Engineer: A tyrosine stands on a helix beside a hydrophobic patch of our target, the bacterial S23 ribosomal protein, and a 63-residue minibinder is modelled against that site.

The target sequence is MANIEKFEDIKSWQLARELCKLIHFFTQKDLFSKDYRLVGQVKGSSGSIMDNIAEGFERNGRREFIQFLSIAKGSSGELRSQLYRSYDNKYITNEEFDQAIQLCEEVSKLISGFMVYLNQTEIKGVKYK

The starting binder is SEEEDKEGEKRAIVIFFGITDEDFDAIVNAGPKEKVLAVLKSIFPANVAEMIYEDLDDGGQVQ

Here is the predicted structure of the unmutated complex.
């Protein structure tokens, strides 16, 4: 049985953490590591996904959770764009690009699904039973 | 449809947090409101449990 006591227990956070590890690995590659601006951008965007899921969980209230998840969602889009730039610059292989895109999109879908849920406040079928 | 709404709620909570379908079913089938909240608190911290509970009780339709 799942037991969600801390943000470390959340699947979406765990996947975001795996994404961050992958991005870190990419930034250590010889050519990638020399593009200081793009390194900073991908680390910032990937870290923002992970950290904003955590902060949304730690905050008290639905509105704040939505707020921080919205930031995480936007950061996932930024990271996806930066992955295309990383691939086009030949910093990562096709396999690495596909892996990162898939993981980035997976995390984005988990965030979006829960944001839609949280934004649905007074319409749901439960209230018509 | 009611089936689609229930499936959407199940999918969002299940996949974002990583709980099981069985855990979610235990929440929605707990019966009285007090038992629903108790099941939620057995899975989530109080703030999260109350947030989900408010959504399930949304609109005052169970009064």
């Amino acid at each position: 049985m799942a037991n969600i006591e801390k943000f470390e227990d959340i699947k979406s956070w765990q996947l975001a953490r795996e994404l961050c590890k992958l991005i870190h690995f990419f930034t250590q590659k010889d050519l990638f590591s020399k593009d200081y601006r793009l390194v900073g951008q991908v680390k910032g965007s990937s870290g923002s996904i992970m950290d904003n899921i955590a902060e949304g969980f730690e905050r008290n209230g639905r509105r704040e959770f939505i707020q921080f998840l919205s930031i995480a969602k936007g950061s996932s889009g930024e990271l996806r764009s930066q992955l295309y730039r990383s691939y086009d610059n030949k910093y990562i292989t096709n396999e690495e690009f596909d892996q990162a895109i898939q993981l980035c999109e997976e995390v984005s879908k988990l965030i979006s699904g829960f944001m839609v849920y949280l934004n649905q406040t007074e319409i749901k079928g439960v209230k018509y039973k | 449809s009611e089936e689609e709404d229930k499936e959407g709620e199940k999918r969002a909570i299940v996949i974002f947090f990583g709980i099981t379908d069985e855990d979610f079913d235990a929440i929605v089938n707990a019966g009285p409101k007090e038992k629903v909240l108790a099941v939620l608190k057995s899975i989530f911290p109080a703030n999260v449990a109350e947030m989900i509970y408010e959504d399930l009780d949304d609109g005052g339709q169970v009064q």

Analyst: Every gain, loss or lack of change here is a computed estimate rather than a measurement, as is every structure.

Engineer: What happens to predicted affinity when E9V/G59N goes into the binder?

Analyst: Predicted affinity rises, and this becomes the current lead. In the binder's first helix, V9 rests on target Y117 as the glutamate does, but without the charge. Position 59, in the fourth helix, has no stable target contact before or after. Binder Q63 gains a backbone hydrogen bond to target K124, while binder D55 stops packing against Y117. Valine may suit the ring better, but neither edit can be credited alone.

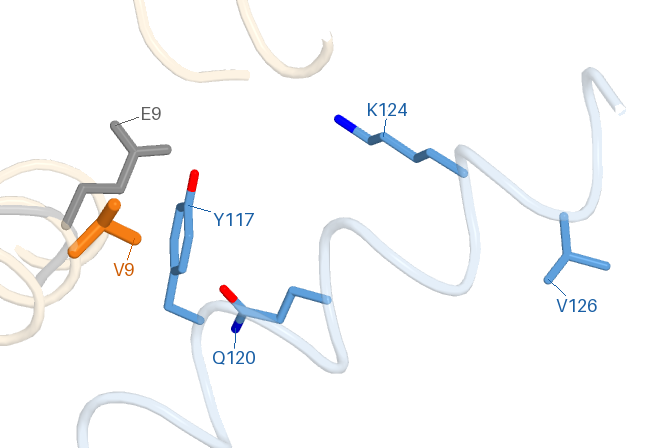
E9V near target Y117, Q120 and K124, with the old side chain gray, the new one orange and target residues blue. These views use one predicted model apiece and draw its polar contacts as dashes; the text follows the consensus of the predictions, so the two can differ.

Engineer: Does F16I weaken the modelled interaction?

Analyst: Yes, it is predicted to weaken greatly, so the lead stands. Binder F16, in the first helix, nestles among target I10, S12, F65, L69, I111 and F114, and its backbone hydrogen-bonds to S12. With isoleucine, the binder has no reliable placement. A shorter, branched side chain probably cannot fill this largely hydrophobic pocket as the flat ring does.

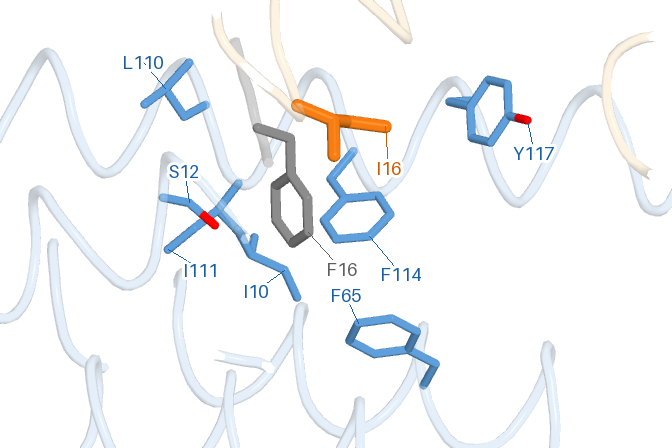
F16I among target I10, S12, F65, I111 and F114.

Engineer: Does D23R cost us anything in binding?

Analyst: No, predicted binding holds about level, and the lead keeps D23. Either side chain lies against target M1 from the binder's second helix. Arginine adds a hydrogen bond to target N3, and binder T20 and E22 reach M1, but binder V48 and M51 lose touch with target F57 and F65, respectively. The tolerated reversal suggests that the sign of the charge matters little here.

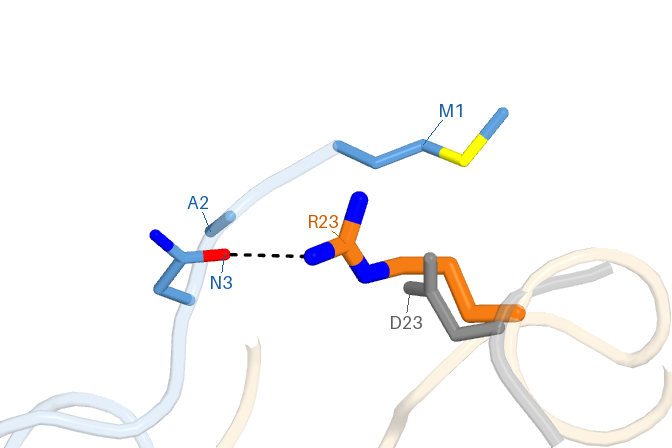
D23R beside target M1, A2 and N3.

Engineer: Following F17I/P45I, how does the binder compare with the current lead?

Analyst: It is predicted to bind far worse, and both edits are dropped. In the lead, binder F17 touches target I4, I10, F57 and F114 and shares a backbone hydrogen bond with target K11. Binder P45, in a loop, also meets F57. No convincing complex emerges for the variant. Losing the aromatic ring, the proline's loop constraint, or both could be responsible.

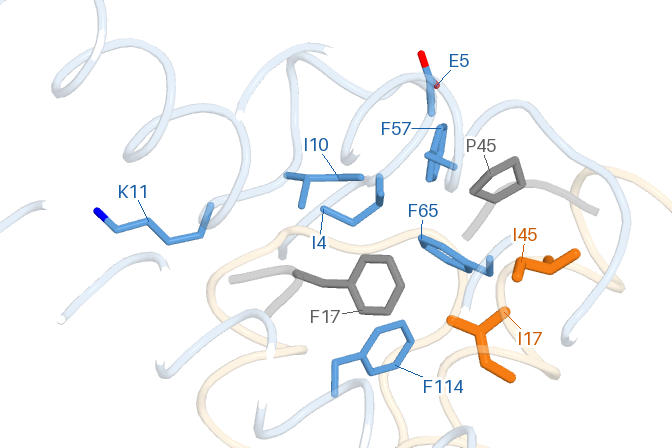
F17I/P45I overlaid on the earlier design's pose, near target I4, I10, F57 and F114.

Engineer: Would F16I/F17V be likely to compromise the binder's hold?

Analyst: Yes, the computed hold is much poorer, so the lead is unchanged. Two adjacent rings that reach target I10 and F114 give way to smaller, beta-branched residues, and the binder's position becomes uncertain. Both replacements are hydrophobic, which suggests that this surface needs size and shape too.

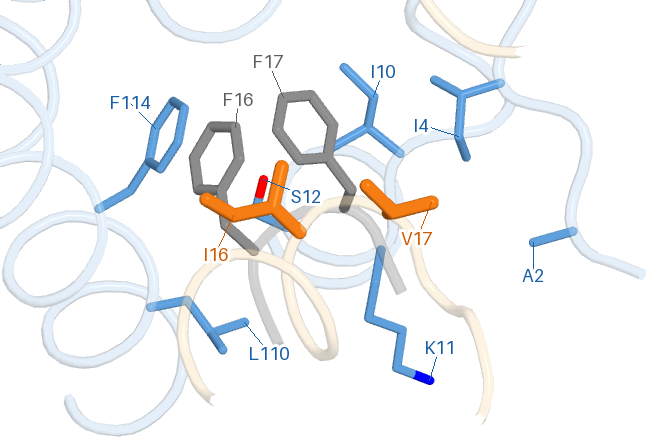
F16I/F17V overlaid on the earlier design's pose, near target I10, K11, S12 and F114.

Engineer: With F17L alone, would the binder hold on more firmly?

Analyst: No, far less firmly by prediction, and F17 stays. This single edit is enough to leave no dependable bound arrangement. Leucine is hydrophobic and comfortable in a helix, so the likely loss is the broad aromatic surface that binder F17 presents to target F57 and F114.

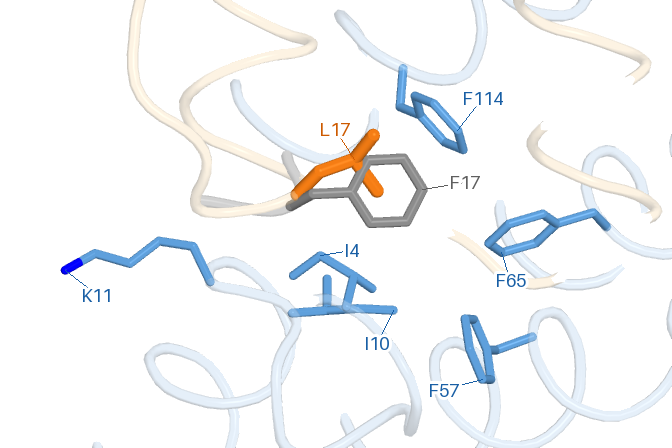
F17L among target I4, I10, F57 and F114.

Engineer: What does F17Q/P45A do to affinity?

Analyst: Predicted affinity falls steeply, and the pair is set aside. The variant cannot be placed with confidence. Glutamine would bring a polar amide among hydrophobic target side chains, while alanine removes the proline ring that meets target F57. Given F17L, the change at 17 may suffice, though its share is unknown.

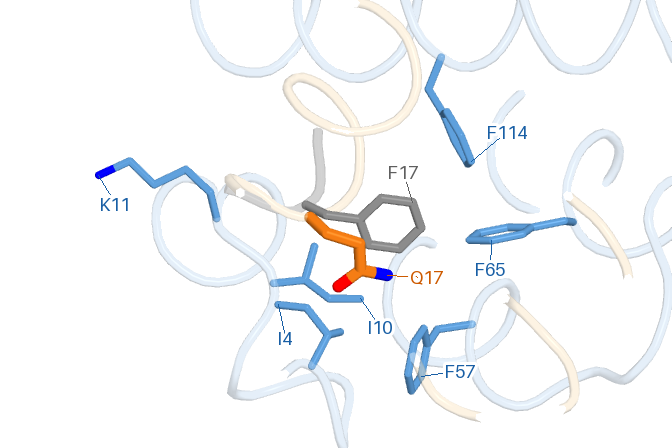
F17Q overlaid on the earlier design's pose, near target I10, F57 and F114.

Engineer: Is the interaction any weaker with F16H/T20W?

Analyst: Yes, much weaker in the prediction, so neither edit is kept. No trustworthy binding geometry remains. Histidine retains a ring, but a smaller, more polar one that may sit poorly beside target F65 and I111. Binder T20 is a loop residue without a persistent target contact, and the effect of a bulky tryptophan there cannot be separated out.

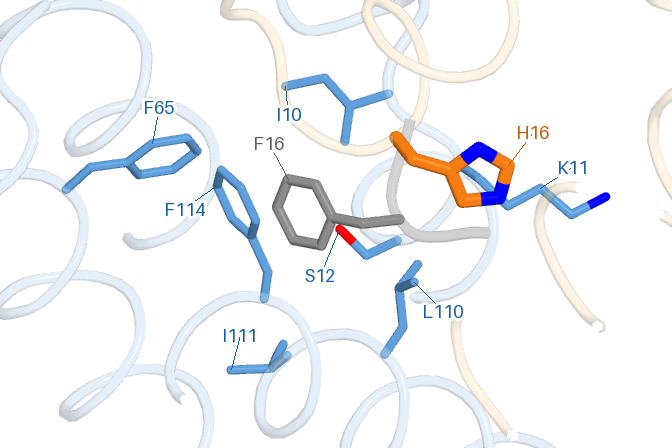
F16H among target I10, S12, F65, I111 and F114.

Engineer: Do we give up any binding with F16R/P45I?

Analyst: Yes, a great deal of predicted binding is lost, and the lead stays. The modelled binder finds no clear seat. Arginine would have to bury a charge in the pocket that binder F16 occupies, which is usually costly, and isoleucine may also disturb the binder loop beside target F57.

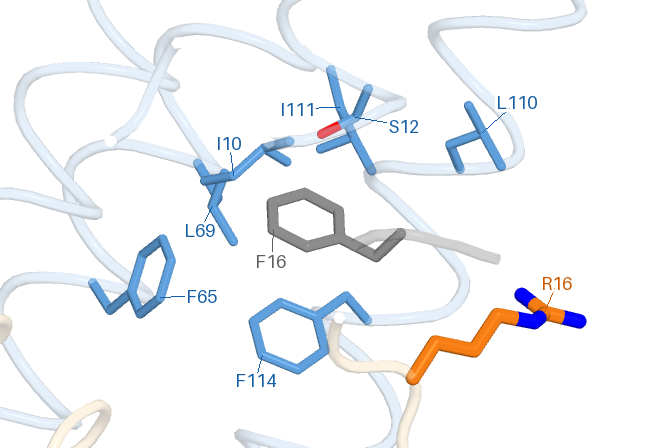
F16R overlaid on the earlier design's pose, near target F65, L69, I111 and F114.

Engineer: How does I15N/I52L measure up against the current lead?

Analyst: It is predicted to bind far better and takes over as the lead. In the binder's fourth helix, I52 only grazes target Y117, whereas L52 packs against it. Binder N15 keeps the isoleucine's contact with target L110. Binder I43 gains target M1 and A2, although binder F17 loses target I4 and binder Q63 loses its bond to target K124. Leucine's different branching may improve the fit, but the gain belongs to the pair.

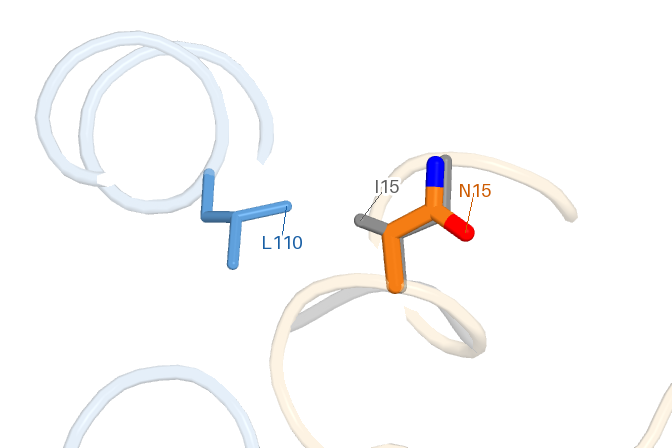
I15N beside target L110.

Engineer: Would A12I/F16A loosen the hold?

Analyst: Yes, the expected hold is far looser, and both edits are left behind. The complex is no longer well defined. Alanine at binder position 16 would leave most of the pocket empty. Binder A12 lies against target G113, a close approach that isoleucine could crowd, so either edit might contribute.

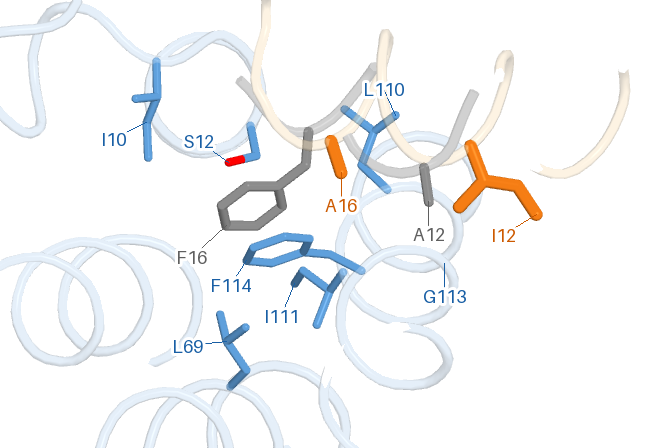
A12I/F16A overlaid on the earlier design's pose, near target I10, L69, G113 and F114.

Engineer: If the binder carried N15I/F16M, would it grip more firmly?

Analyst: No, its predicted grip is much weaker, so the lead keeps N15 and F16. There is no credible docked structure to inspect. Earlier leads accommodate I15 against target L110, so suspicion falls on methionine, whose flexible chain may be a poor substitute for a rigid ring. This trial does not isolate it, however.

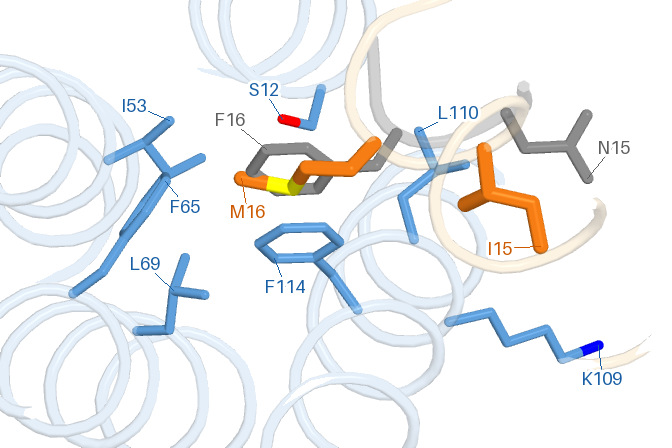
N15I/F16M near target S12, F65, L69, L110 and F114.

Engineer: Where does affinity go when I19F is introduced?

Analyst: Computed affinity drops sharply, and I19 is retained. This binder loop residue touches target A2 and I4, whereas phenylalanine touches only A2. Binder I43 also loses A2, though binder I13 gains target F114. The larger ring seems to fit poorly against the target's N-terminal stretch.

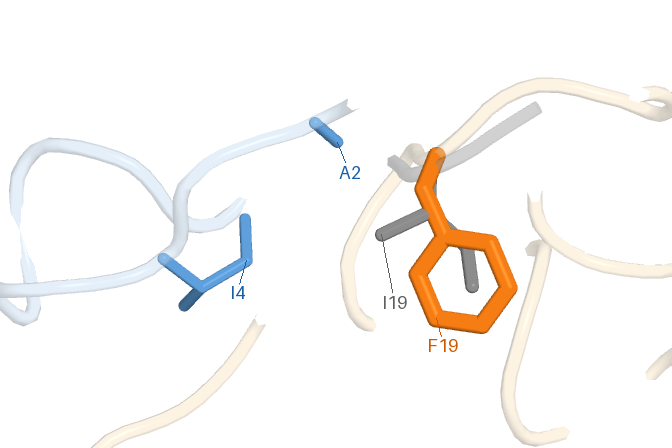
I19F beside target A2 and I4.

Engineer: Does F44N/E54P weaken the interaction?

Analyst: Yes, severely in the prediction, and neither edit goes forward. How the variant would sit is unresolved. Asparagine removes the ring that binder F44 lays against target I4. Binder E54 has no lasting target contact, but proline there could disrupt the fourth helix. The cause could lie in the interface, the fold or both.

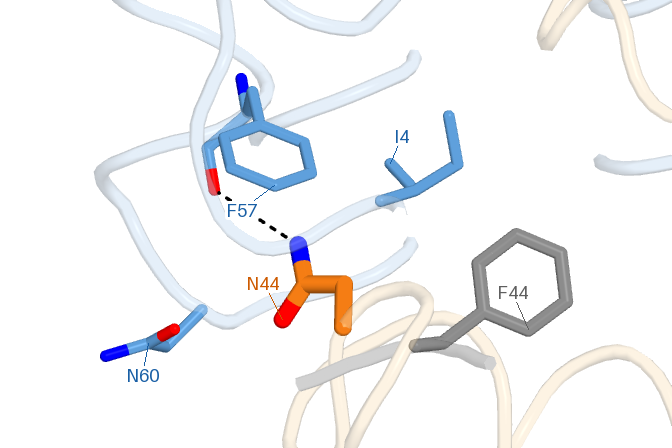
F44N near target I4, F57 and N60.

Engineer: Is there a binding cost to F17L/P45F?

Analyst: Yes, a large predicted cost, so the lead remains. Both binder positions meet target F57 in the lead, and the variant has no reliable orientation. A new ring at 45 evidently does not make up for the one removed at 17.

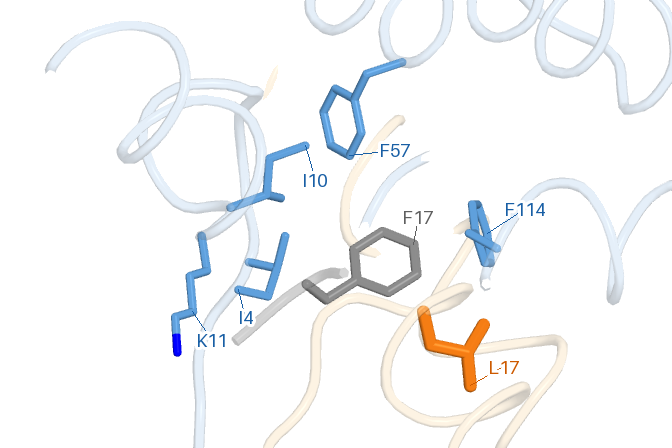
F17L overlaid on the earlier design's pose, near target I10, K11, F57 and F114.

Engineer: After D55V, how does the binder compare with the current lead?

Analyst: Its predicted binding is far better, making it the new lead. Binder D55, in the fourth helix, forms a salt bridge with target R62, hydrogen-bonds to target Y117 and touches Y117 and T121. Valine gives up those polar bonds and packs against target R62, Y117 and L118.

Nearby, binder A12 gains Y117, and binder I13 and L52 gain target F114. I13 leaves Y117, and binder M51 loses its L118 contact and its backbone bond to R62. Nonpolar packing plausibly outweighs the salt bridge because aspartate pays a price for shedding water at this partly hydrophobic surface.

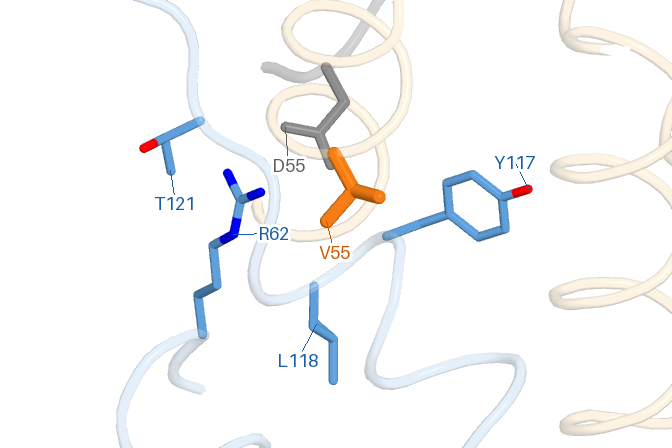
D55V among target R62, Y117, L118 and T121.

Engineer: Would F16K/F44V put the hold at risk?

Analyst: Yes, the modelled hold is far worse, and the edits are discarded. No bound position is well supported. Lysine would put a charge into the hydrophobic pocket, and valine offers target I4 less surface than binder F44 does. Both are plausible causes.

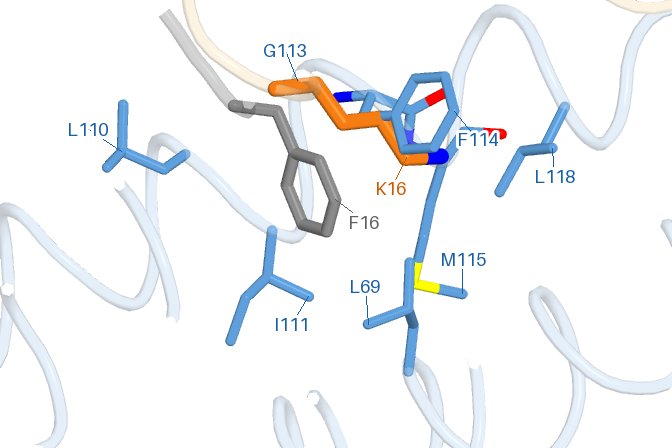
F16K overlaid on the earlier design's pose, near target L69, L110, I111 and F114.

Engineer: Which design ranks highest overall?

Analyst: The one carrying E9V/I15N/I52L/D55V/G59N, which is predicted to bind far better than the start and has a confidently modelled interface.

Its sequence is SEEEDKEGVKRAIVNFFGITDEDFDAIVNAGPKEKVLAVLKSIFPANVAEMLYEVLDDNGQVQ

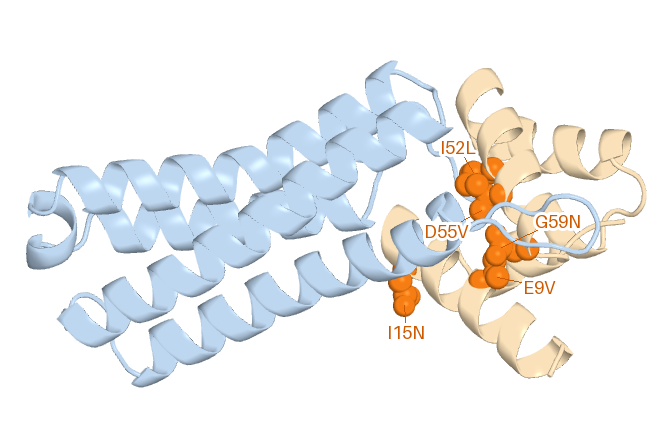
The whole final complex, with the target pale blue, the binder pale orange and side chains that differ from the start as orange spheres.

Engineer: What does this target want from a binder?

Analyst: The predictions favor phenylalanines at binder positions 16 and 17, packed around target I10, F65 and F114, with backbone bonds to target S12 and K11. Every variant replacing either ring fares much worse, though only F16I and F17L isolate the effect. Along the target's N-terminus, they favor isoleucine over phenylalanine at binder 19 and tolerate either aspartate or arginine at 23. Binder F44 and P45 seem worth keeping against target I4 and F57, although they change only alongside other edits.

Facing target R62, Y117 and L118, they favor a compact nonpolar valine at binder 55, even at the expense of a salt bridge. Binder V9 with N59, and N15 with L52, are supported as pairs. The predictions argue against aliphatic, polar or charged replacements for the two central rings, against extra bulk at 19 and, less certainly, against proline within the fourth helix.